Tuning an antibody against a bacterial S26 peptidase domain

The target was a peptidase S26 domain-containing protein from a Planctomycetota bacterium: MKAPAIRRLQVNLRRLSWAISLGAICYLAWRFESLTLPANGCSPLARFQVGQTLLTDSHPKIMAVGDALLFRAAGEIHLARVAALRGSDGLDSRTGGSALQTVDGDLGLWVLADNPRCPGRDSSSLGWIKGDDVCARVLFVWPW

The starting binder was an antibody Fv: VH: EVQLLESGGGLVQPGGSLRLSCAASGFTISKYAMSWVRQAPGKGLEWVSAIYVIEGETYYADSVKGRFTISRDNSKNTLYLQMNSLRAEDTAVYYCAKLDAALDYWGQGTLVTVSS VL: DIQMTQSPSSLSASVGDRVTITCRASQSVENRLNWYQQKPGKAPKLLIYAASTLQSGVPSRFSGSGSGTDFTLTISSLQPEDFATYYCQQNYPPPKLTFGQGTKVEIK

Predicted complex (target, then binder):
């Protein structure tokens, strides 16, 4: 009596553990993506070299001044660095606003490319980009 | 080739209004920020206004805020500066310029003289 | 707002001289500092952007250096066509652009 019931409980706990592990793997695959910089291109940010692989958070919850990001403008994806943030209070991070903000649709990001020999669009011609146009936050170069 | 041609300058009395135009060719005006810069006779360059691409946000120097309005007509590939409540200190050559990290292309300028 | 201060306000030099113009920002602009040349009766012309990158078609005798708050434009061997007024301009962080007051270069 007890041995069959204990075995059934053990199998059910193992199935739950496996399902939790699969769910975690699916969540990580959904959220985190890798991007390899094309060897025949250039990098708008000097800290990244062509051919490197970047690990990105494609559903970023937060953004800070200094972060590298991918954003969409004019139907294209661009790489740039956050120079300033403007939250829902309208305050610029340089003049009293927070340098760490939650990413929502109304978040303003002033983003800059720092390799002028690579034609990367940034806020110098586009203006403030919106949180809705953020595609990913760059975490680090992979492998480290 | 990128070209910018300003027009609409002239003599106007204080308190009057004037609209400057800047016809662009060689690029699409809606894809770049654009700026107006002025230079009073014998003086240095002074930034006046800019219009950006995303949301079309506009910015003004404090000396002109509330009196000047920058705009563009993408179908005509043309930048405008509507100048109202003009003052003697607004007398200058007004340049339009394409803004792509720097003011890389400039027009020839149009003279605005505000005098009674 | 970021104030830009150029030095000197004017200078005289002979053809072949090395000329140095400085620009100081009231706070860091990183490398977002541009240099323009303006000849009398003409529109300004971009010489250098991002502190040190030459615009296409600009002679190699022009060079820029610096970052943060202190920037330098250098003309390695002054030519007769370099008689002009030079302006620095910051674009960091926008939305306002600020010019220096200008430096007039006169050739003896």
């Amino acid at each position: 009596m007890k041995a069959p019931a204990i075995r059934r409980l053990q199998v059910n706990l193992r199935r739950l553990s496996w399902a939790i592990s699969l769910g975690a793997i699916c969540y990580l695959a959904w959220r985190f993506e890798s991007l390899t910089l094309p060897a025949n291109g250039c990098s708008p940010l000097a800290r990244f070299q062509v051919g490197q692989t970047l690990l990105t958070d494609s559903h970023p919850k937060i953004m800070a001044v200094g972060d590298a990001l991918l954003f969409r403008a004019a139907g294209e994806i661009h790489l740039a660095r956050v120079a300033a943030l403007r939250g829902s209070d309208g305050l610029d991070s340089r003049t009293g606003g927070s340098a760490l903000q939650t990413v929502d649709g109304d978040l303003g990001l002033w983003v800059l490319a720092d390799n002028p020999r690579c034609p990367g669009r940034d806020s110098s011609s586009l203006g403030w980009i919106k949180g809705d146009d953020v595609c990913a936050r760059v975490l680090f170069v992979w492998p480290w | 080739e990128v070209q910018l041609l300003e027009s609409g300058g002239g003599l106007v009395q204080p308190g009057g209004s004037l609209r400057l135009s800047c016809a662009a060719s060689g690029f699409t005006i809606s894809k770049y920020a654009m700026s107006w810069v002025r230079q009073a006779p014998g003086k240095g360059l002074e930034w006046v206004s800019a219009i950006y691409v995303i949301e079309g946000e506009t910015y003004y120097a404090d000396s002109v805020k509330g009196r000047f309005t920058i705009s563009r007509d993408n179908s005509k590939n043309t930048l405008y500066l509507q100048m109202n409540s003009l003052r003697a200190e607004d007398t200058a050559v007004y340049y339009c310029a394409k803004l792509d990290a720097a003011l890389d292309y400039w027009g020839q300028g149009t003279l605005v003289t505000v005098s009674s | 707002d970021i104030q830009m201060t150029q030095s000197p306000s004017s200078l005289s030099a002979s053809v072949g001289d090395r000329v140095t113009i400085t620009c100081r920002a009231s706070q860091s602009v990183e490398n977002r500092l541009n240099w323009y040349q303006q000849k009398p009766g003409k529109a300004p012309k971009l010489l250098i952007y991002a502190a040190s990158t030459l615009q296409s078609g600009v002679p190699s005798r022009f060079s820029g250096s610096g970052s943060g708050t202190d920037f330098t434009l250098t003309i390695s061997s002054l030519q007769p066509e370099d008689f002009a007024t030079y302006y620095c301009q910051q674009n960091y962080p926008p939305p306002k652009l600020t010019f220096g007051q200008g430096t007039k270069v006169e050739i003896k």

The site combined strand residues such as Arg81, Arg86, Trp110 and Leu112 with loops around Arg94, Pro116 and the stretch from Arg121 to Lys130. The heavy chain lay mainly along that stretch, while the light chain faced Arg81, Arg94 and Leu112 to Pro116. Antibody residues carry H: or L: for the heavy or light chain, and unprefixed residues belong to the target. Numbering runs sequentially along each chain rather than following an antibody scheme.

Every structure and every effect on binding here is a prediction model's best guess, and none was measured.

Round 1. H:Glu55Gly + L:Glu30Tyr removed two acidic side chains. H:Glu55, in CDR-H2, had formed a salt bridge with Lys130, and L:Glu30, in CDR-L1, another with Arg81. The model judged this variant less likely to bind than the start. The glycine made no lasting contact and the tyrosine only grazed Arg81, though L:Tyr92 gained contacts with Ala83 and Arg94. Losing charge pairs with a basic surface probably hurt, but either mutation could have been responsible.

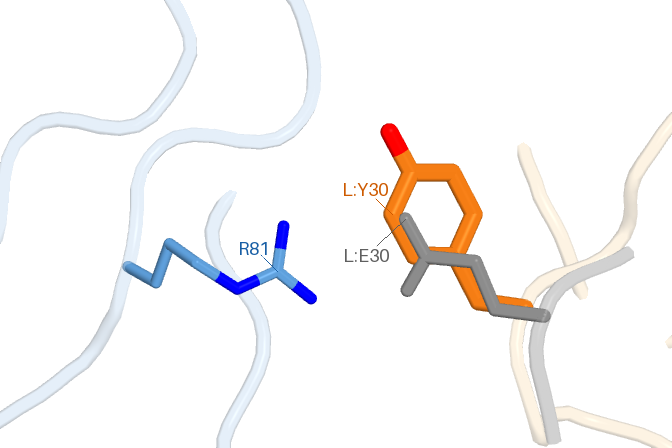
L:Glu30Tyr beside Arg81, with the old side chain in gray, the new one in orange and the target in blue. Dashes in these pictures mark polar contacts in a single prediction; the description keeps to bonds found in a majority of the models.

Round 2. L:Pro93Tyr changed a CDR-L3 proline whose backbone had hydrogen-bonded to Arg94. Predicted binding stayed about the same. The tyrosine rested against Arg94 instead, and L:Arg32 found a hydrogen bond to Ser124. It looked like an even trade, and the starting design stayed in place.

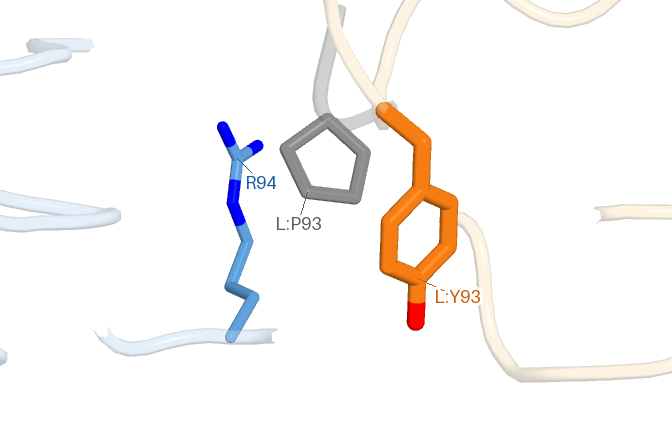
L:Pro93Tyr next to Arg94.

Round 3. H:Val53Lys altered a CDR-H2 residue that had leaned on Leu126 and shared a backbone hydrogen bond with it. The result was far less likely to bind, by the model, which could not place the antibody with confidence. That left no reliable contacts to inspect. A long, charged lysine may simply have been a poor fit where a compact valine met a leucine.

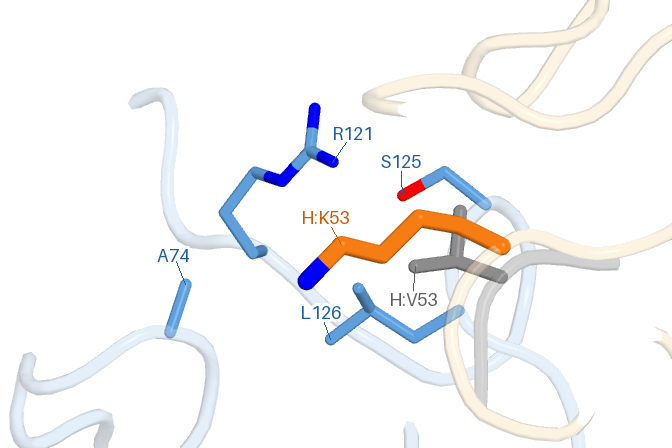
H:Val53Lys among Ala74, Arg121, Ser125 and Leu126.

Round 4. H:Glu55Ser + H:Tyr59Asp replaced the CDR-H2 partner of Lys130 and a tyrosine that had hydrogen-bonded to Trp128. The variant was expected to bind about as well as the start, and was not kept. Neither new residue held on to the target, but H:Glu57 and L:Pro94 settled against Trp128, perhaps compensating. The Lys130 salt bridge thus seemed dispensable here, which cast more suspicion on the L:Glu30 mutation in round 1.

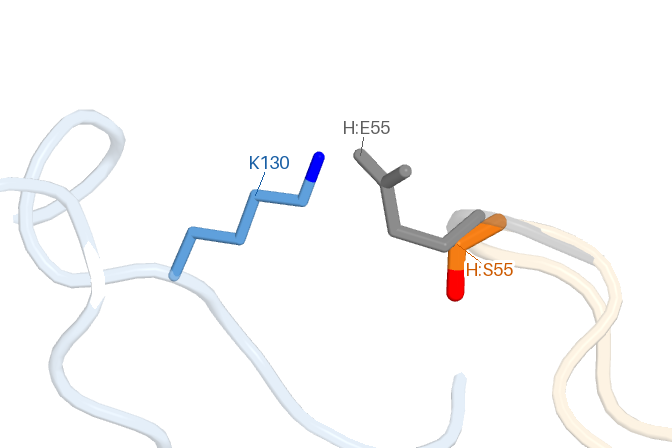
H:Glu55Ser near Lys130.

Round 5. H:Tyr52Ala + L:Pro93Ile removed a CDR-H2 ring that had lain against Trp110, Ser125, Leu126 and Gly127, along with the proline bonded to Arg94. The model saw no real change in the chance of binding, so the start remained the best design so far. The alanine reached only Leu126, the isoleucine met Arg94, and the backbone bond of H:Val53 shifted from Leu126 to Ser125. The polar links to Lys130 and Trp128 disappeared, while L:Arg32 bonded to Ser124. These contacts did not explain why so much could be lost at so little cost.

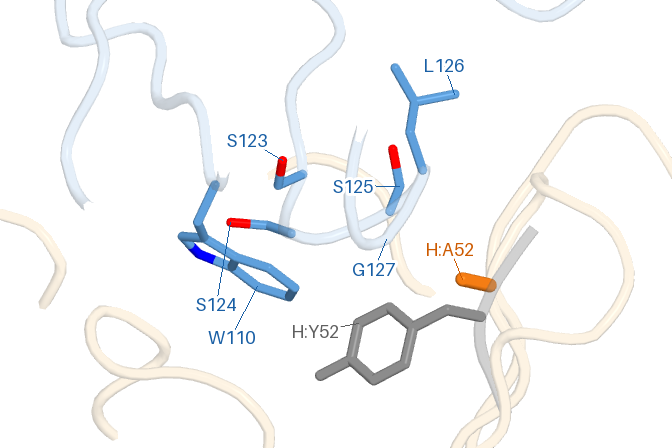
H:Tyr52Ala with Trp110 and the loop from Ser123 to Gly127.

Round 6. H:Glu57Val, also in CDR-H2, replaced the glutamate that had paired with Arg86. A weaker binder was expected from this mutation. The valine found no stable partner, H:Glu55 lost its bridge to Lys130, and H:Val53 again switched its backbone bond to Ser125. Those side effects had been tolerated in round 5, so the missing charge opposite Arg86 was the likeliest cause.

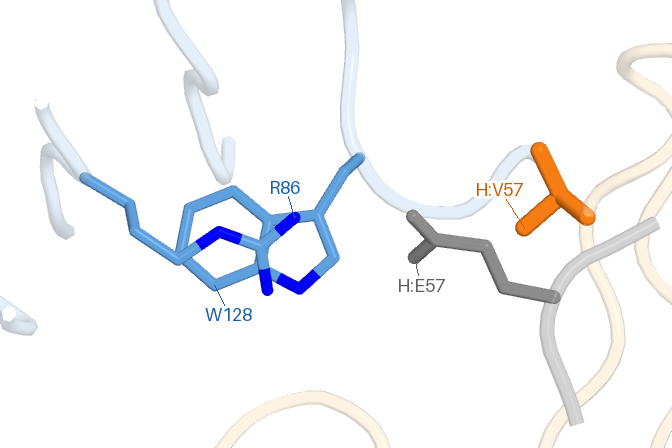
H:Glu57Val near Arg86 and Trp128.

Round 7. L:Thr53Tyr enlarged a CDR-L2 residue that had only brushed Pro116. By the model, this antibody was more likely to bind, and it became the best design so far. The tyrosine lay against both Pro116 and Arg117. Aromatic rings sit well on proline rings and along arginine side chains, so the gain probably came from covering surface that the short threonine could hardly reach.

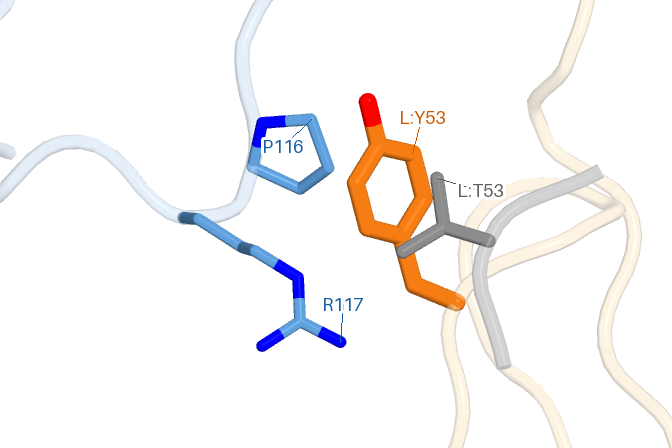
L:Thr53Tyr beside Pro116 and Arg117.

Round 8. L:Pro94Phe + L:Lys96Pro changed CDR-L3 in the design carrying L:Tyr53. L:Pro94 had rested on Arg94, whereas L:Lys96 had no regular contact with the target. The pair was expected to make a stronger binder, and both mutations were carried forward. The phenylalanine nestled among Ala84, Asp92, Arg94, Trp110 and Trp128. L:Pro93 lost contacts, but L:Tyr92 gained Leu112 and CDR-H3 reached Ser124 and Ser125. Filling a tryptophan-lined patch with a ring was a plausible source of the gain, although L:Pro96, itself clear of the target, may have helped by shaping the loop.

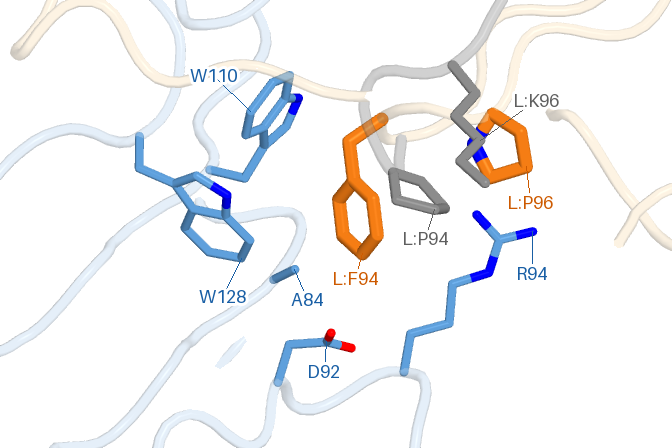
L:Pro94Phe + L:Lys96Pro with Ala84, Asp92, Arg94, Trp110 and Trp128.

Round 9. H:Ala33Gln + L:Pro95Ala involved CDR-H1 and CDR-L3. The alanine had sat against Ser125 with a backbone hydrogen bond, and the proline had leaned on Trp110. Binding became far less likely in the model's view, and the round 8 design stood. The glutamine still touched Ser125 but lacked the backbone bond, L:Ala95 merely skimmed Arg94, and CDR-H3 let go of Ser124 and Ser125. Crowding at H:33, the loss of a rigid proline against Trp110, or both could have been to blame.

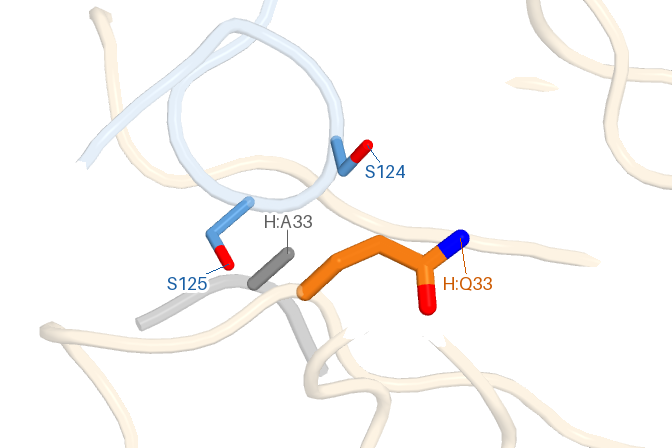
H:Ala33Gln beside Ser124 and Ser125.

Round 10. H:Tyr52Asn + L:Arg32Tyr replaced two well-connected residues. H:Tyr52 had covered Trp110, Leu126 and Gly127. L:Arg32, in CDR-L1, lay near the like-charged Arg81, but had touched Leu112, bonded to the Ala113 backbone and formed a salt bridge with Asp114. This variant was expected to be a far weaker binder, and no trustworthy arrangement of the complex emerged. Since alanine had been tolerated at H:52 in round 5, losing the arginine was the stronger suspect, though asparagine could have caused trouble of its own.

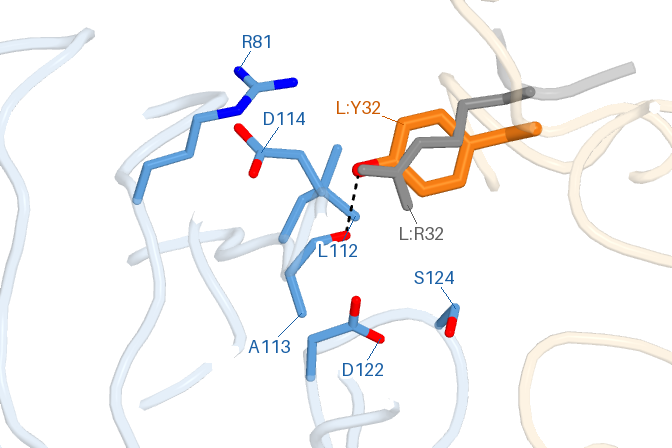
L:Arg32Tyr among Arg81, Leu112, Ala113, Asp114, Asp122 and Ser124.

Round 11. L:Tyr53Thr + L:Phe94Pro restored two original residues while leaving L:Pro96. The tyrosine had covered Pro116 and Arg117, and the phenylalanine had occupied the patch by Trp110 and Trp128. Relative to the round 8 design, the model rated binding as less likely, so both rings stayed. The threonine contacted only Pro116, and the proline hardly reached Asp92. This supported the value of the rings together without separating out the share of L:Phe94.

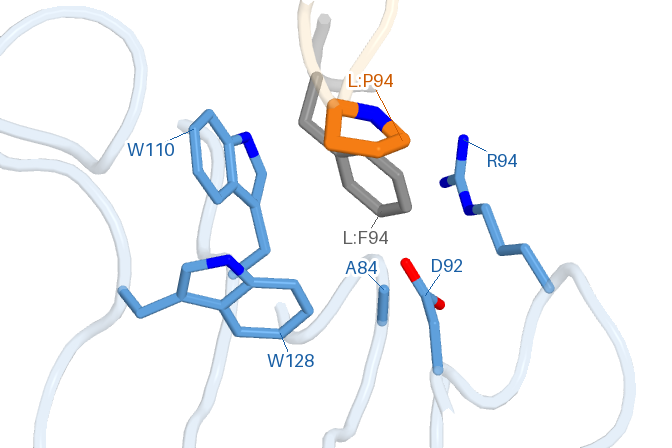
L:Phe94Pro with Ala84, Asp92, Arg94, Trp110 and Trp128.

Round 12. H:Lys31Asp + H:Tyr32Thr changed neighbors in CDR-H1. The lysine's backbone had hydrogen-bonded to Arg121, and the tyrosine had lain against the same arginine. The outcome was an expected stronger binder, which took over as the best design so far. The aspartate kept the backbone bond, while the threonine only lightly touched Arg121 and Ser125. H:Tyr52 and H:Val53 engaged Ser125 as H:Ala33 lost its backbone bond there, and H:Asp100 ended up near the like-charged Asp122. Swapping a positive charge for a negative one beside Arg121 may have helped, but no new salt bridge appeared and neither mutation was tried alone.

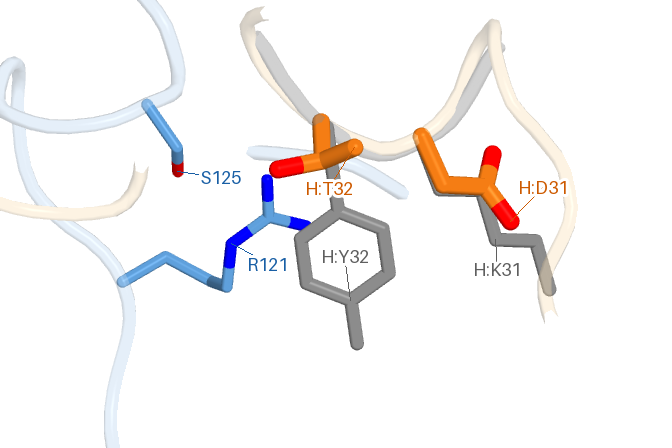
H:Lys31Asp + H:Tyr32Thr near Arg121 and Ser125.

Round 13. H:Ile54Tyr + H:Asp100Leu altered CDR-H2 and CDR-H3. The isoleucine had touched Leu126 and Ile129 and bonded to the Leu126 backbone, while the aspartate had sat close to Asp122. The model made this variant less likely to bind than the round 12 design, and it was dropped. The tyrosine kept the old contacts and added Trp128, the leucine scarcely met Ser124 and Ser125, and H:Val53 lost its backbone bond to Leu126. The larger ring may have strained the loop, or leucine may have suited its polar surroundings poorly. The contacts did not settle which.

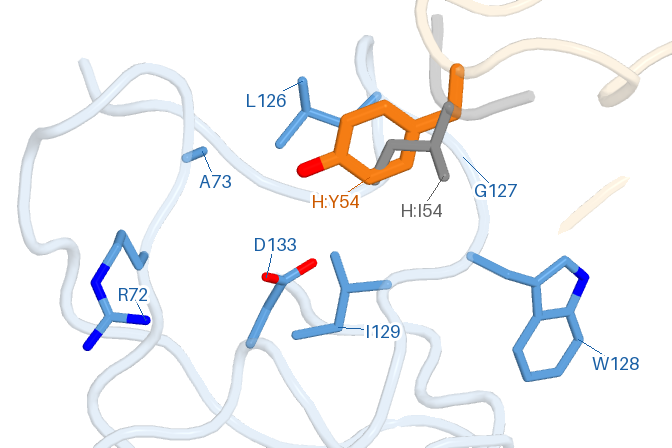
H:Ile54Tyr with Arg72, Ala73, Leu126 to Ile129, and Asp133.

Round 14. L:Tyr49Phe + L:Tyr92Phe removed two hydroxyl groups. The framework residue L:Tyr49 had rested on Pro116, and L:Tyr92, in CDR-L3, had touched Leu112 and bonded to Arg94 through its backbone. The expected strength of binding was essentially unchanged, and the mutations were not adopted. The phenylalanines preserved those contacts, suggesting that the hydroxyls had contributed little.

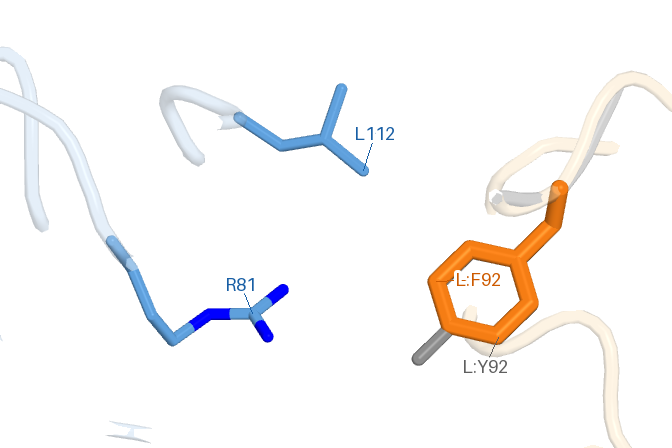
L:Tyr92Phe near Arg81 and Leu112.

The overall best was the round 12 design, carrying H:Lys31Asp + H:Tyr32Thr + L:Thr53Tyr + L:Pro94Phe + L:Lys96Pro. Its interface was modelled with confidence, and it was expected to be a far stronger binder than the start.

Its sequence was: VH: EVQLLESGGGLVQPGGSLRLSCAASGFTISDTAMSWVRQAPGKGLEWVSAIYVIEGETYYADSVKGRFTISRDNSKNTLYLQMNSLRAEDTAVYYCAKLDAALDYWGQGTLVTVSS VL: DIQMTQSPSSLSASVGDRVTITCRASQSVENRLNWYQQKPGKAPKLLIYAASYLQSGVPSRFSGSGSGTDFTLTISSLQPEDFATYYCQQNYPFPPLTFGQGTKVEIK

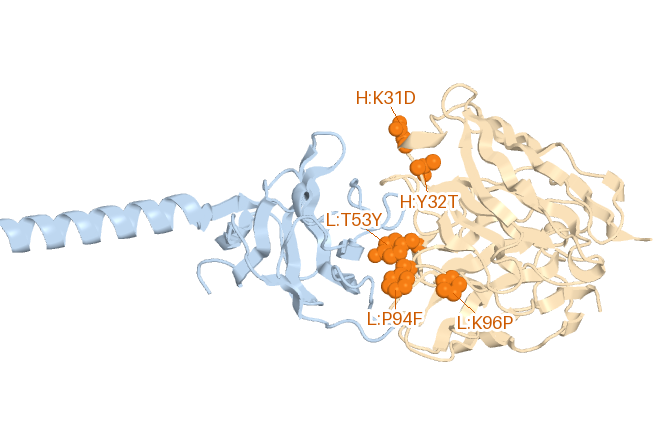
The whole final complex, with the target in pale blue, the antibody in pale orange and the side chains that differ from the start as orange spheres.

For this target, the predictions favored aromatic rings on the light chain and acidic residues facing the target's arginines. The clearest cases were tyrosine at L:53 over Pro116 and Arg117, and glutamate at H:57 opposite Arg86. Evidence from paired mutations supported L:Phe94 by Trp110 and Trp128 together with L:Pro96, H:Asp31 with H:Thr32 by Arg121, and keeping L:Glu30 opposite Arg81. At L:49 and L:92, either tyrosine or phenylalanine served, and L:93 and H:55 appeared more forgiving.

The predictions also favored compact side chains along Ser125 and Leu126, namely H:Ala33, H:Val53 and H:Ile54, and keeping L:Arg32 by Leu112 and Ala113 and L:Pro95 against Trp110, though most of these were changed only in pairs. They argued against removing the acid at H:57, against adding bulk beside the Ser125 loop, and most clearly against a lysine at H:53.